The target was a type II toxin-antitoxin system VapC family toxin from Nostocaceae.

Target sequence: MVILKFYNALKLSVGSSNIFITTVTLEEQLKGRLASISKCAIKPELLAVAHRNLRITQIYFCSMNLLEFDDAAYNSYQRLRQQKIQVGTQDLRIAAIALAKRAIVVTRNQKDFSKVPNLCLEYWTIDGYS

Starting minibinder sequence: MVMNRAIERFIRRYRRLRRRRGRGYRISAAELRRIGREELEEAAREEGKEELIEAPEDFWDMFFDLLAAAVREVERQ

Here is the predicted structure of the unmutated complex.
């Protein structure tokens, strides 16, 4: 899961308005839910659970602030591609959104995102706080 | 709006804990998860989105990651 946030230089407050998820992340989650539904098509009890998980995903993303892959992100993405950075296409698109918006990427997967030049990173693991 | 409400509830509670426990307090991962779950469940009940309470663990992990980002920001203040 990759979260984007903006650093508040004035430090007036921390709030949910500074925390974003990308539509690239939404796409990845929806693909997973649809794949689960497809795999469970002949098992009615598992299919009901898979559909419920799709509903929960819809609720989650409808209640979050989303950043989209706009023209500025596309331009940033093309510059990153020309550098032949060895990360997955979806991670590179997320990085491009963050660079275009000057956002900080918060992720547990620093290994892949650290390959992107000039990207501001923060990371957190469930087992470690700091 | 349910996720935003839960994050705001958590931020307020975390600030109270820092004031009460003083300098040097560091929230543990277990405490973050416990408090985070309590605040999302309450926000879900308030907003009529109780389906979130029975969410799979990968959903909860996403929410806890959001709270960790919020903790880092509060600590910078």
């Amino acid at each position: 899961m990759v979260i984007l946030k903006f650093y508040n230089a004035l430090k007036l407050s921390v709030g949910s308005s500074n925390i974003f998820i990308t539509t690239v992340t939404l796409e990845e989650q929806l693909k997973g839910r649809l794949a689960s539904i497809s795999k469970c098509a002949i098992k009615p009890e598992l299919l009901a659970v898979a559909h419920r998980n799709l509903r929960i995903t819809q609720i989650y993303f409808c209640s979050m602030n989303l950043l989209e892959f706009d023209d500025a992100a596309y331009n940033s993405y093309q510059r990153l591609r020309q550098q032949k950075i060895q990360v997955g296409t979806q991670d590179l698109r997320i990085a491009a959104i963050a660079l275009a918006k000057r956002a900080i990427v918060v992720t547990r997967n620093q290994k892949d995102f650290s390959k992107v030049p000039n990207l501001c990173l923060e990371y957190w693991t469930i087992d470690g706080y700091s | 709006m349910v996720m935003n409400r839960a994050i705001e509830r958590f931020i307020r509670r975390y600030r109270r804990l820092r004031r009460r426990r003083g300098r040097g307090y560091r929230i543990s991962a277990a405490e973050l998860r416990r408090i985070g779950r309590e605040e999302l469940e309450e926000a879900a009940r308030e907003e009529g989105k109780e389906e979130l309470i029975e969410a799979p663990e990968d959903f909860w992990d996403m929410f806890f990651d959001l709270l960790a980002a919020a903790v880092r920001e509060v600590e910078r203040q």

Every structure and change in binding described here was predicted by computation, not measured.

The first round made the replacement R72Q in the binder's fourth helix, where Arg72 had only grazed target Lys5, Glu122 and Tyr123. Predicted affinity improved, and this design became the reference, the best so far and the basis for further replacements. Gln72 hydrogen-bonded to target Glu122 and Thr125 and to the backbone of Tyr123 and Thr125, while resting against Trp124 and Thr125. Those bonds may have helped, but so may simply removing a long, positive side chain from beside target Lys5.

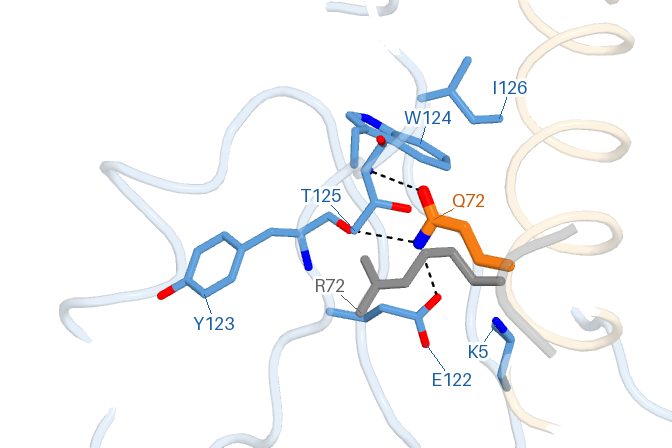
R72Q, with the old side chain in gray, the new one in orange, and target Lys5 and Glu122 through Ile126 in blue. Only one of the repeated predictions is pictured each time, with dashes for its possible hydrogen bonds; a bond that most other predictions lack is treated as absent in the text.

E8G removed a first-helix side chain that, in the reference, lightly touched target Ser16. The E8G form was predicted to grip the target about as tightly, and the reference stood. Gly8 made no lasting contact, suggesting that the glutamate had contributed little at this stage.

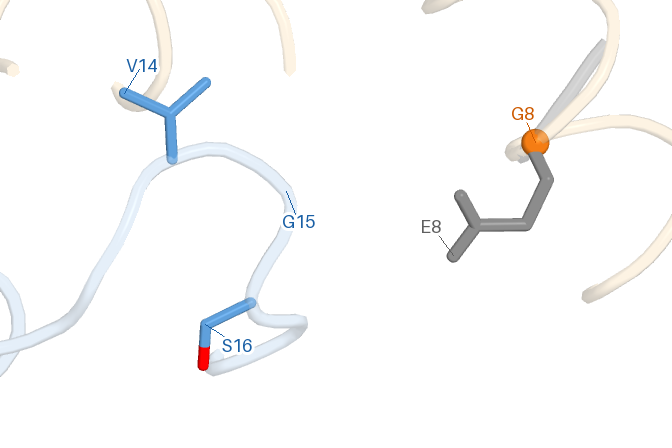
E8G beside target Val14, Gly15 and Ser16.

Farther along that helix, R15S replaced an arginine that brushed target Ser13 and Val14. The computed binding verdict was neutral, and the replacement was set aside. Ser15 had no steady partner on the target, as might be expected at the fringe of an interface.

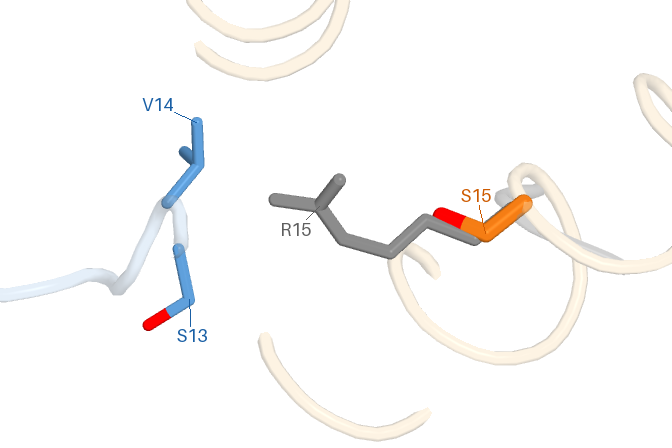
R15S beside target Ser13 and Val14.

E73D shortened a fourth-helix glutamate that formed a salt bridge with target Lys5 and lay against Val14. Afterward, the binder was predicted to hold on more tightly than the reference, and E73D was carried forward. Asp73 kept both interactions and added packing against target Lys5 and Tyr7 and a hydrogen bond to Tyr7, although it sat near the negative Glu122. The shorter side chain probably fitted this patch better, though contacts also shifted elsewhere.

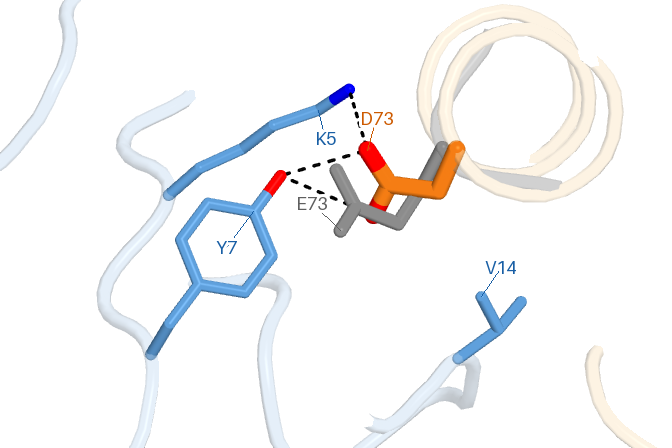
E73D with target Lys5, Tyr7 and Val14.

In the same helix, A70T enlarged an alanine that scarcely reached target Val14 and Ile19. Modelled affinity was essentially unchanged, so Ala70 stayed. Thr70 settled against target Ile19, but lost contacts elsewhere, including a backbone hydrogen bond from binder Met3 to target Ser63, may have offset that gain.

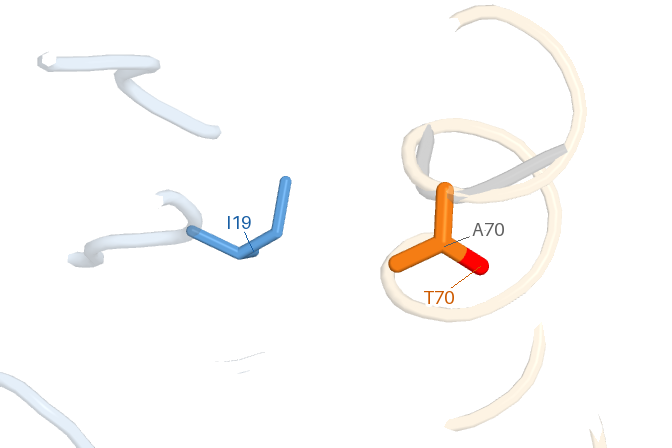
A70T next to target Ile19.

P56Y altered the loop before the fourth helix, where Pro56 rested on target Asn53. The P56Y form was predicted to grip far less tightly and was discarded. The binder adopted a different pose, with Tyr56 against target Met1, Gln29 and Tyr60 and hydrogen-bonded to Gln29 and Thr57. Compact, rigid proline may have maintained a loop shape that the bulky tyrosine could not, and new local contacts need not compensate for moving a whole binder.

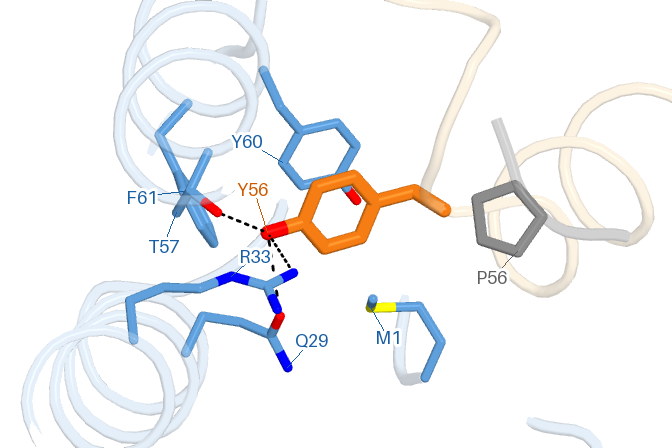
P56Y, with the old binder laid onto the new pose, near target Met1, Gln29, Thr57 and Tyr60.

F59L replaced a fourth-helix phenylalanine lying against target Ile56 and Tyr60. The predicted binding verdict was favorable, and Leu59 joined Gln72 and Asp73 in the reference. It nestled against target Thr57 and Tyr60, with a backbone hydrogen bond to Tyr60. Binder Leu52 and Phe63 also gained contacts with that tyrosine, and binder Met62 with target Phe61. A smaller but still hydrophobic side chain plausibly let its neighbors close in.

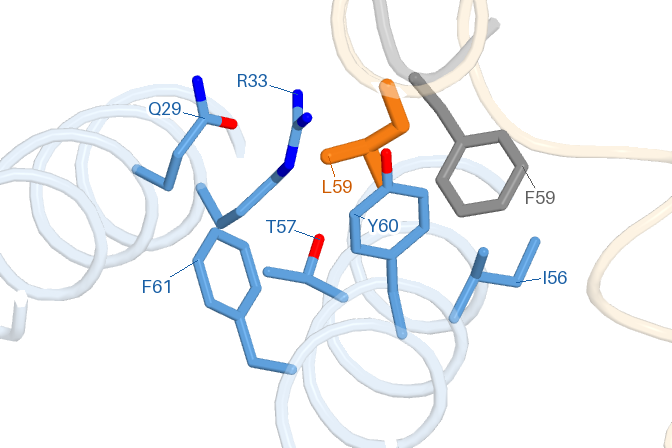
F59L among target Ile56, Thr57, Tyr60 and Phe61.

In the third helix, L52F changed a leucine that touched target Ile59 and Tyr60. The binder was expected to hold on about as tightly as the reference, which was retained. Phe52 kept those partners, reached target Ser63 and made a backbone hydrogen bond to Tyr60. Binder Leu59 lost its own bond to that tyrosine, so the exchange may have been roughly even.

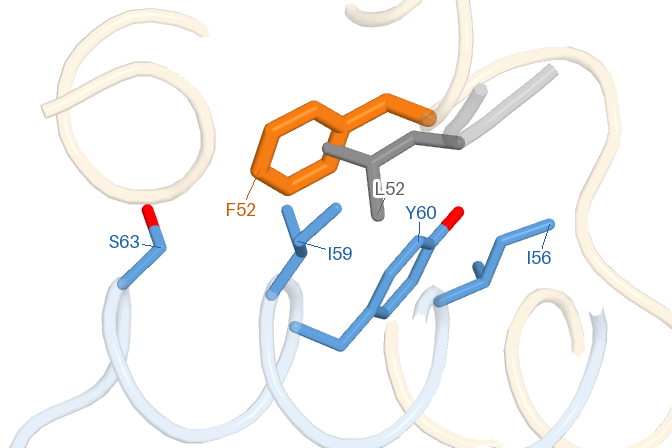
L52F with target Ile56, Ile59, Tyr60 and Ser63.

The next round tried K49R, at a loop lysine leaning on target Ile59. Predicted affinity stayed about level, and Lys49 remained. Arg49 preserved the packing but brought its positive charge near target Arg55, offering no evident advantage.

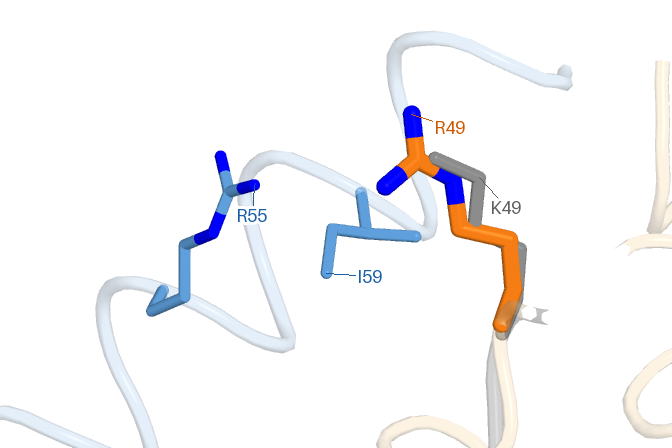
K49R near target Arg55 and Ile59.

D73M exchanged the aspartate that paired with target Lys5, hydrogen-bonded to Tyr7 and touched Val14. The D73M form gripped about as tightly in the prediction and was not adopted. Met73 lay against target Lys5, Val14, Asn18 and Ile19. Broader packing, and the removal of a negative charge near target Glu122, perhaps made up for the lost polar bonds. Fit appeared to matter more here than the salt bridge itself.

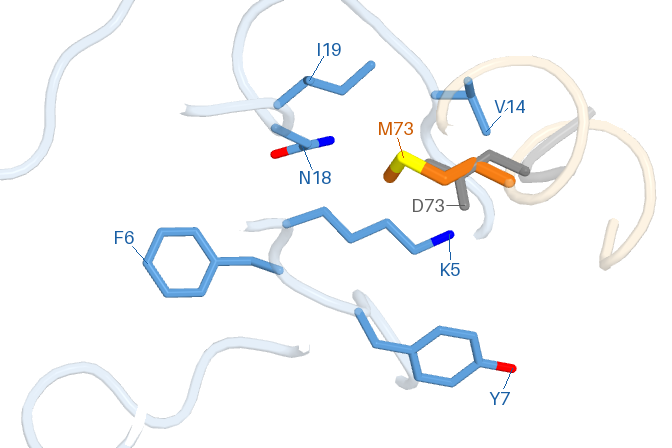
D73M among target Lys5, Tyr7, Val14, Asn18 and Ile19.

E54D shortened a third-helix glutamate in glancing contact with target Arg52 and Ile56. The computed verdict on binding was neutral, leaving the reference intact. Asp54 formed a salt bridge with target Arg52, but such pairs often yield little because both charges must give up favorable interactions with water.

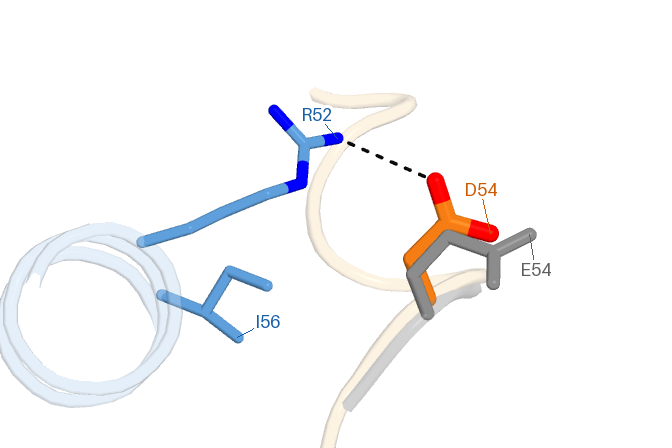
E54D beside target Arg52 and Ile56.

D58E lengthened a fourth-helix aspartate that formed a salt bridge with target Arg33. The modelled hold on the target was about as tight as before, and Asp58 was kept. Glu58 made the same bridge, suggesting that the flexible arginine could accommodate either length.

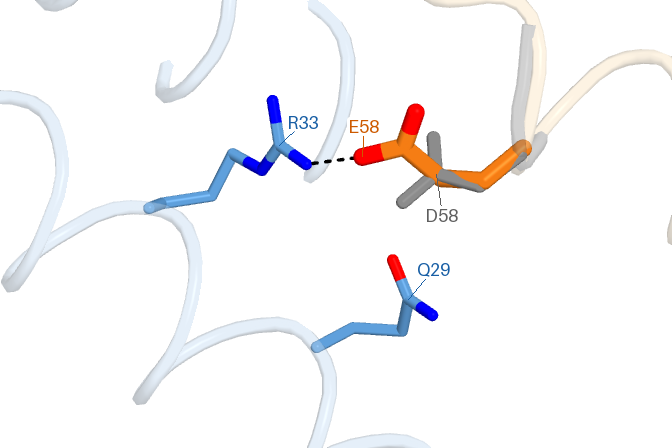
D58E with target Gln29 and Arg33.

Q72L revisited the glutamine whose hydrogen bonds and packing spanned target Glu122 through Thr125. Predicted affinity was much the same, so Gln72 stayed. Leu72 rested against target Glu122 and Trp124 without those hydrogen bonds. The earlier gain therefore probably owed more to exchanging arginine for a smaller, uncharged residue that could pack here than to any particular bond.

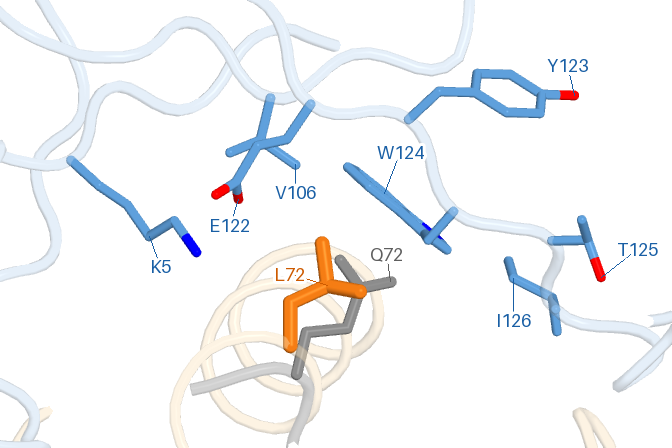
Q72L near target Lys5, Val106 and Glu122 through Ile126.

At the binder's C-terminus, Q77E replaced a glutamine touching target Val14. The Q77E form was computed to grip about as tightly and was not carried forward. Glu77 met the same valine, and this contact seemed indifferent to the added charge.

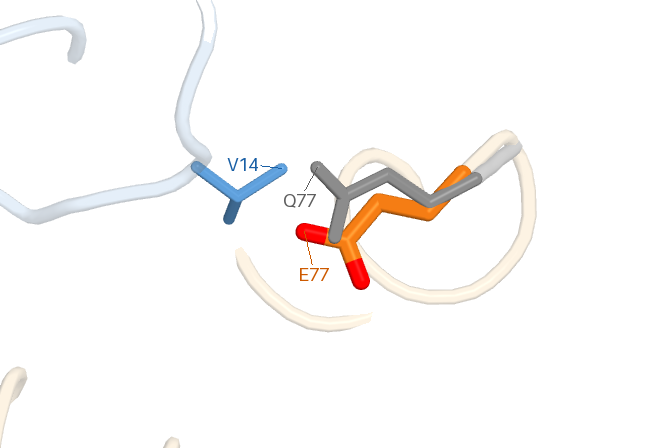
Q77E next to target Val14.

F63Q changed a fourth-helix phenylalanine that lay against target Tyr60 and made a backbone hydrogen bond to it. The predicted binding verdict was neutral, and Phe63 remained. Gln63 kept the backbone bond and traded the packing for a side-chain hydrogen bond to the tyrosine. Having both a ring and a hydroxyl, tyrosine could apparently accept either kind of partner here.

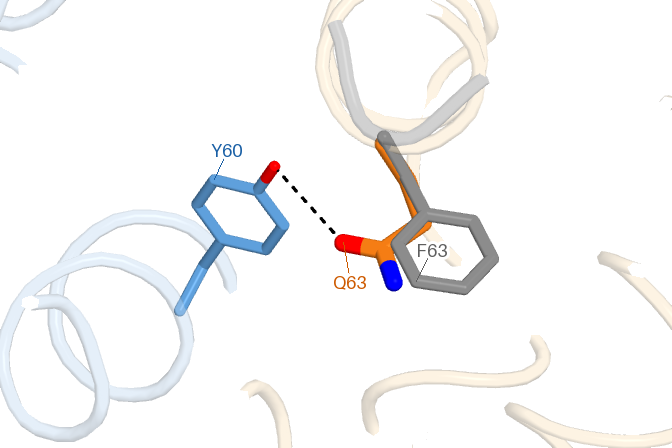
F63Q beside target Tyr60.

Near the end of that helix, R76N removed an arginine that paired with target Glu122 but also sat close to the positive Lys5. The binder was predicted to hold on about as tightly as the reference, which again stood. Asn76 only skimmed target Lys11. Losing an attraction and a repulsion together may have left little net effect.

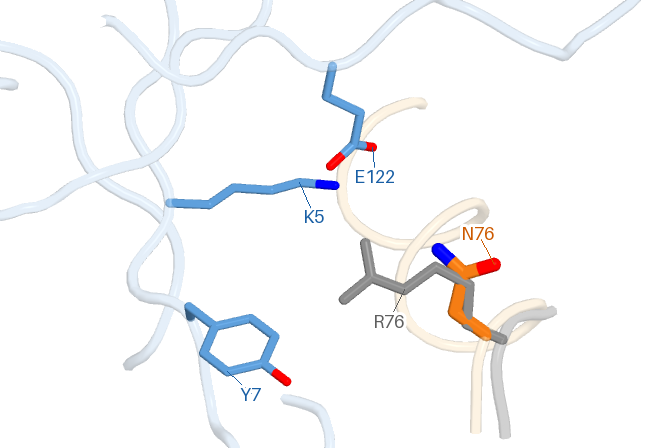
R76N with target Lys5, Tyr7 and Glu122.

L59N put a polar residue of similar size in place of the leucine seated against target Thr57 and Tyr60. Predicted affinity fell sharply, and Leu59 was retained. Asn59 hydrogen-bonded to target Gln29 and Thr57 and still touched Tyr60, but the backbone bonds from binder positions 59 and 63 to that tyrosine disappeared. Together with F59L, this suggested a site suited to a moderately sized hydrophobic group, where new hydrogen bonds could not repay the cost of taking an amide out of water.

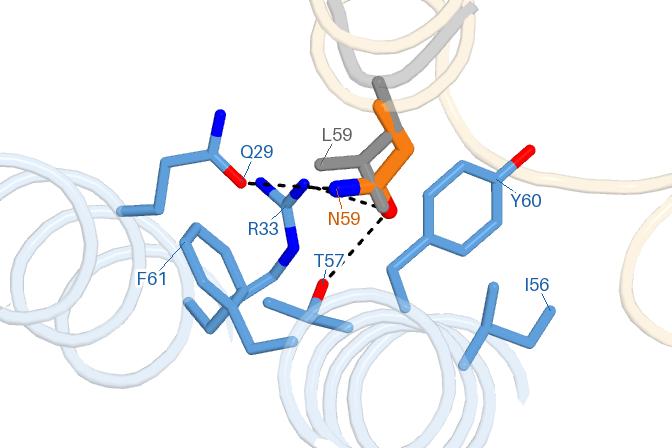
L59N among target Gln29, Thr57, Tyr60 and Phe61.

I7E introduced a charge in the first helix, where Ile7 rested on target Ser16. The I7E form was predicted to grip far less tightly and was dropped. Glu7 still touched that serine, but binder Asn4 lost its packing there and binder Glu8 lost its hydrogen bond to the serine's backbone. The backbone bond from binder Met3 to target Ser63 also vanished. The hydrophobic isoleucine probably helped seat this whole stretch of helix.

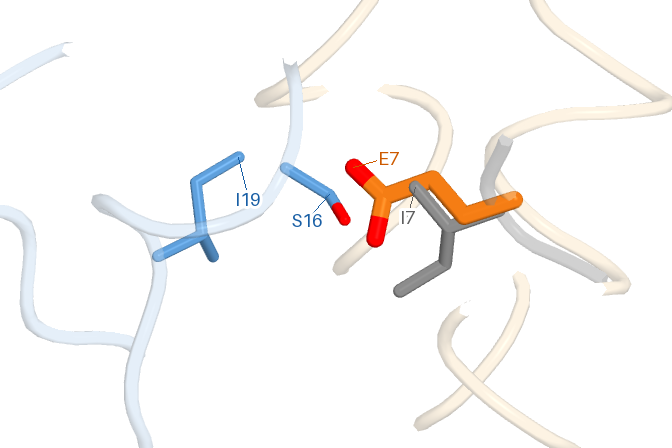
I7E near target Ser16 and Ile19.

The best design overall carried R72Q, E73D and F59L, and its predicted binding was far better than that of the starting minibinder.

Final sequence: MVMNRAIERFIRRYRRLRRRRGRGYRISAAELRRIGREELEEAAREEGKEELIEAPEDLWDMFFDLLAAAVQDVERQ

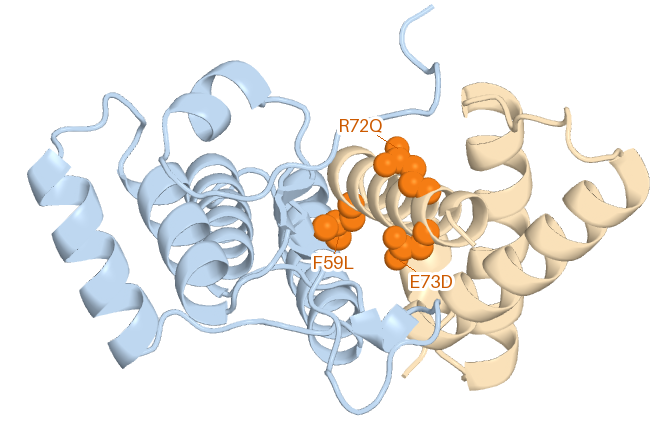
The final complex, with the target in pale blue, the binder in pale orange and the side chains that differ from the start as orange spheres.

The predictions favored a binder whose fourth helix carried much of the interface. Against target Thr57 and Tyr60, binder position 59 did best with a medium-sized hydrophobic residue, leucine. Beside target Glu122 and Trp124, position 72 preferred uncharged glutamine or leucine to arginine. At target Lys5 and Val14, position 73 was served about equally by aspartate's polar bonds and methionine's packing, with glutamate less suitable. Outside that helix, the predictions favored keeping hydrophobic Ile7 against target Ser16 and rigid Pro56 against target Asn53.

The replacements to avoid were asparagine at 59, glutamate at 7 and tyrosine at 56, each of which greatly weakened predicted binding. Those tried at binder positions 8, 15, 49, 52, 54, 58, 63, 70, 76 and 77 made little difference. Overall, the predictions favored side chains that fitted their site and kept their neighbors seated, and an extra hydrogen bond or salt bridge alone did not assure a gain.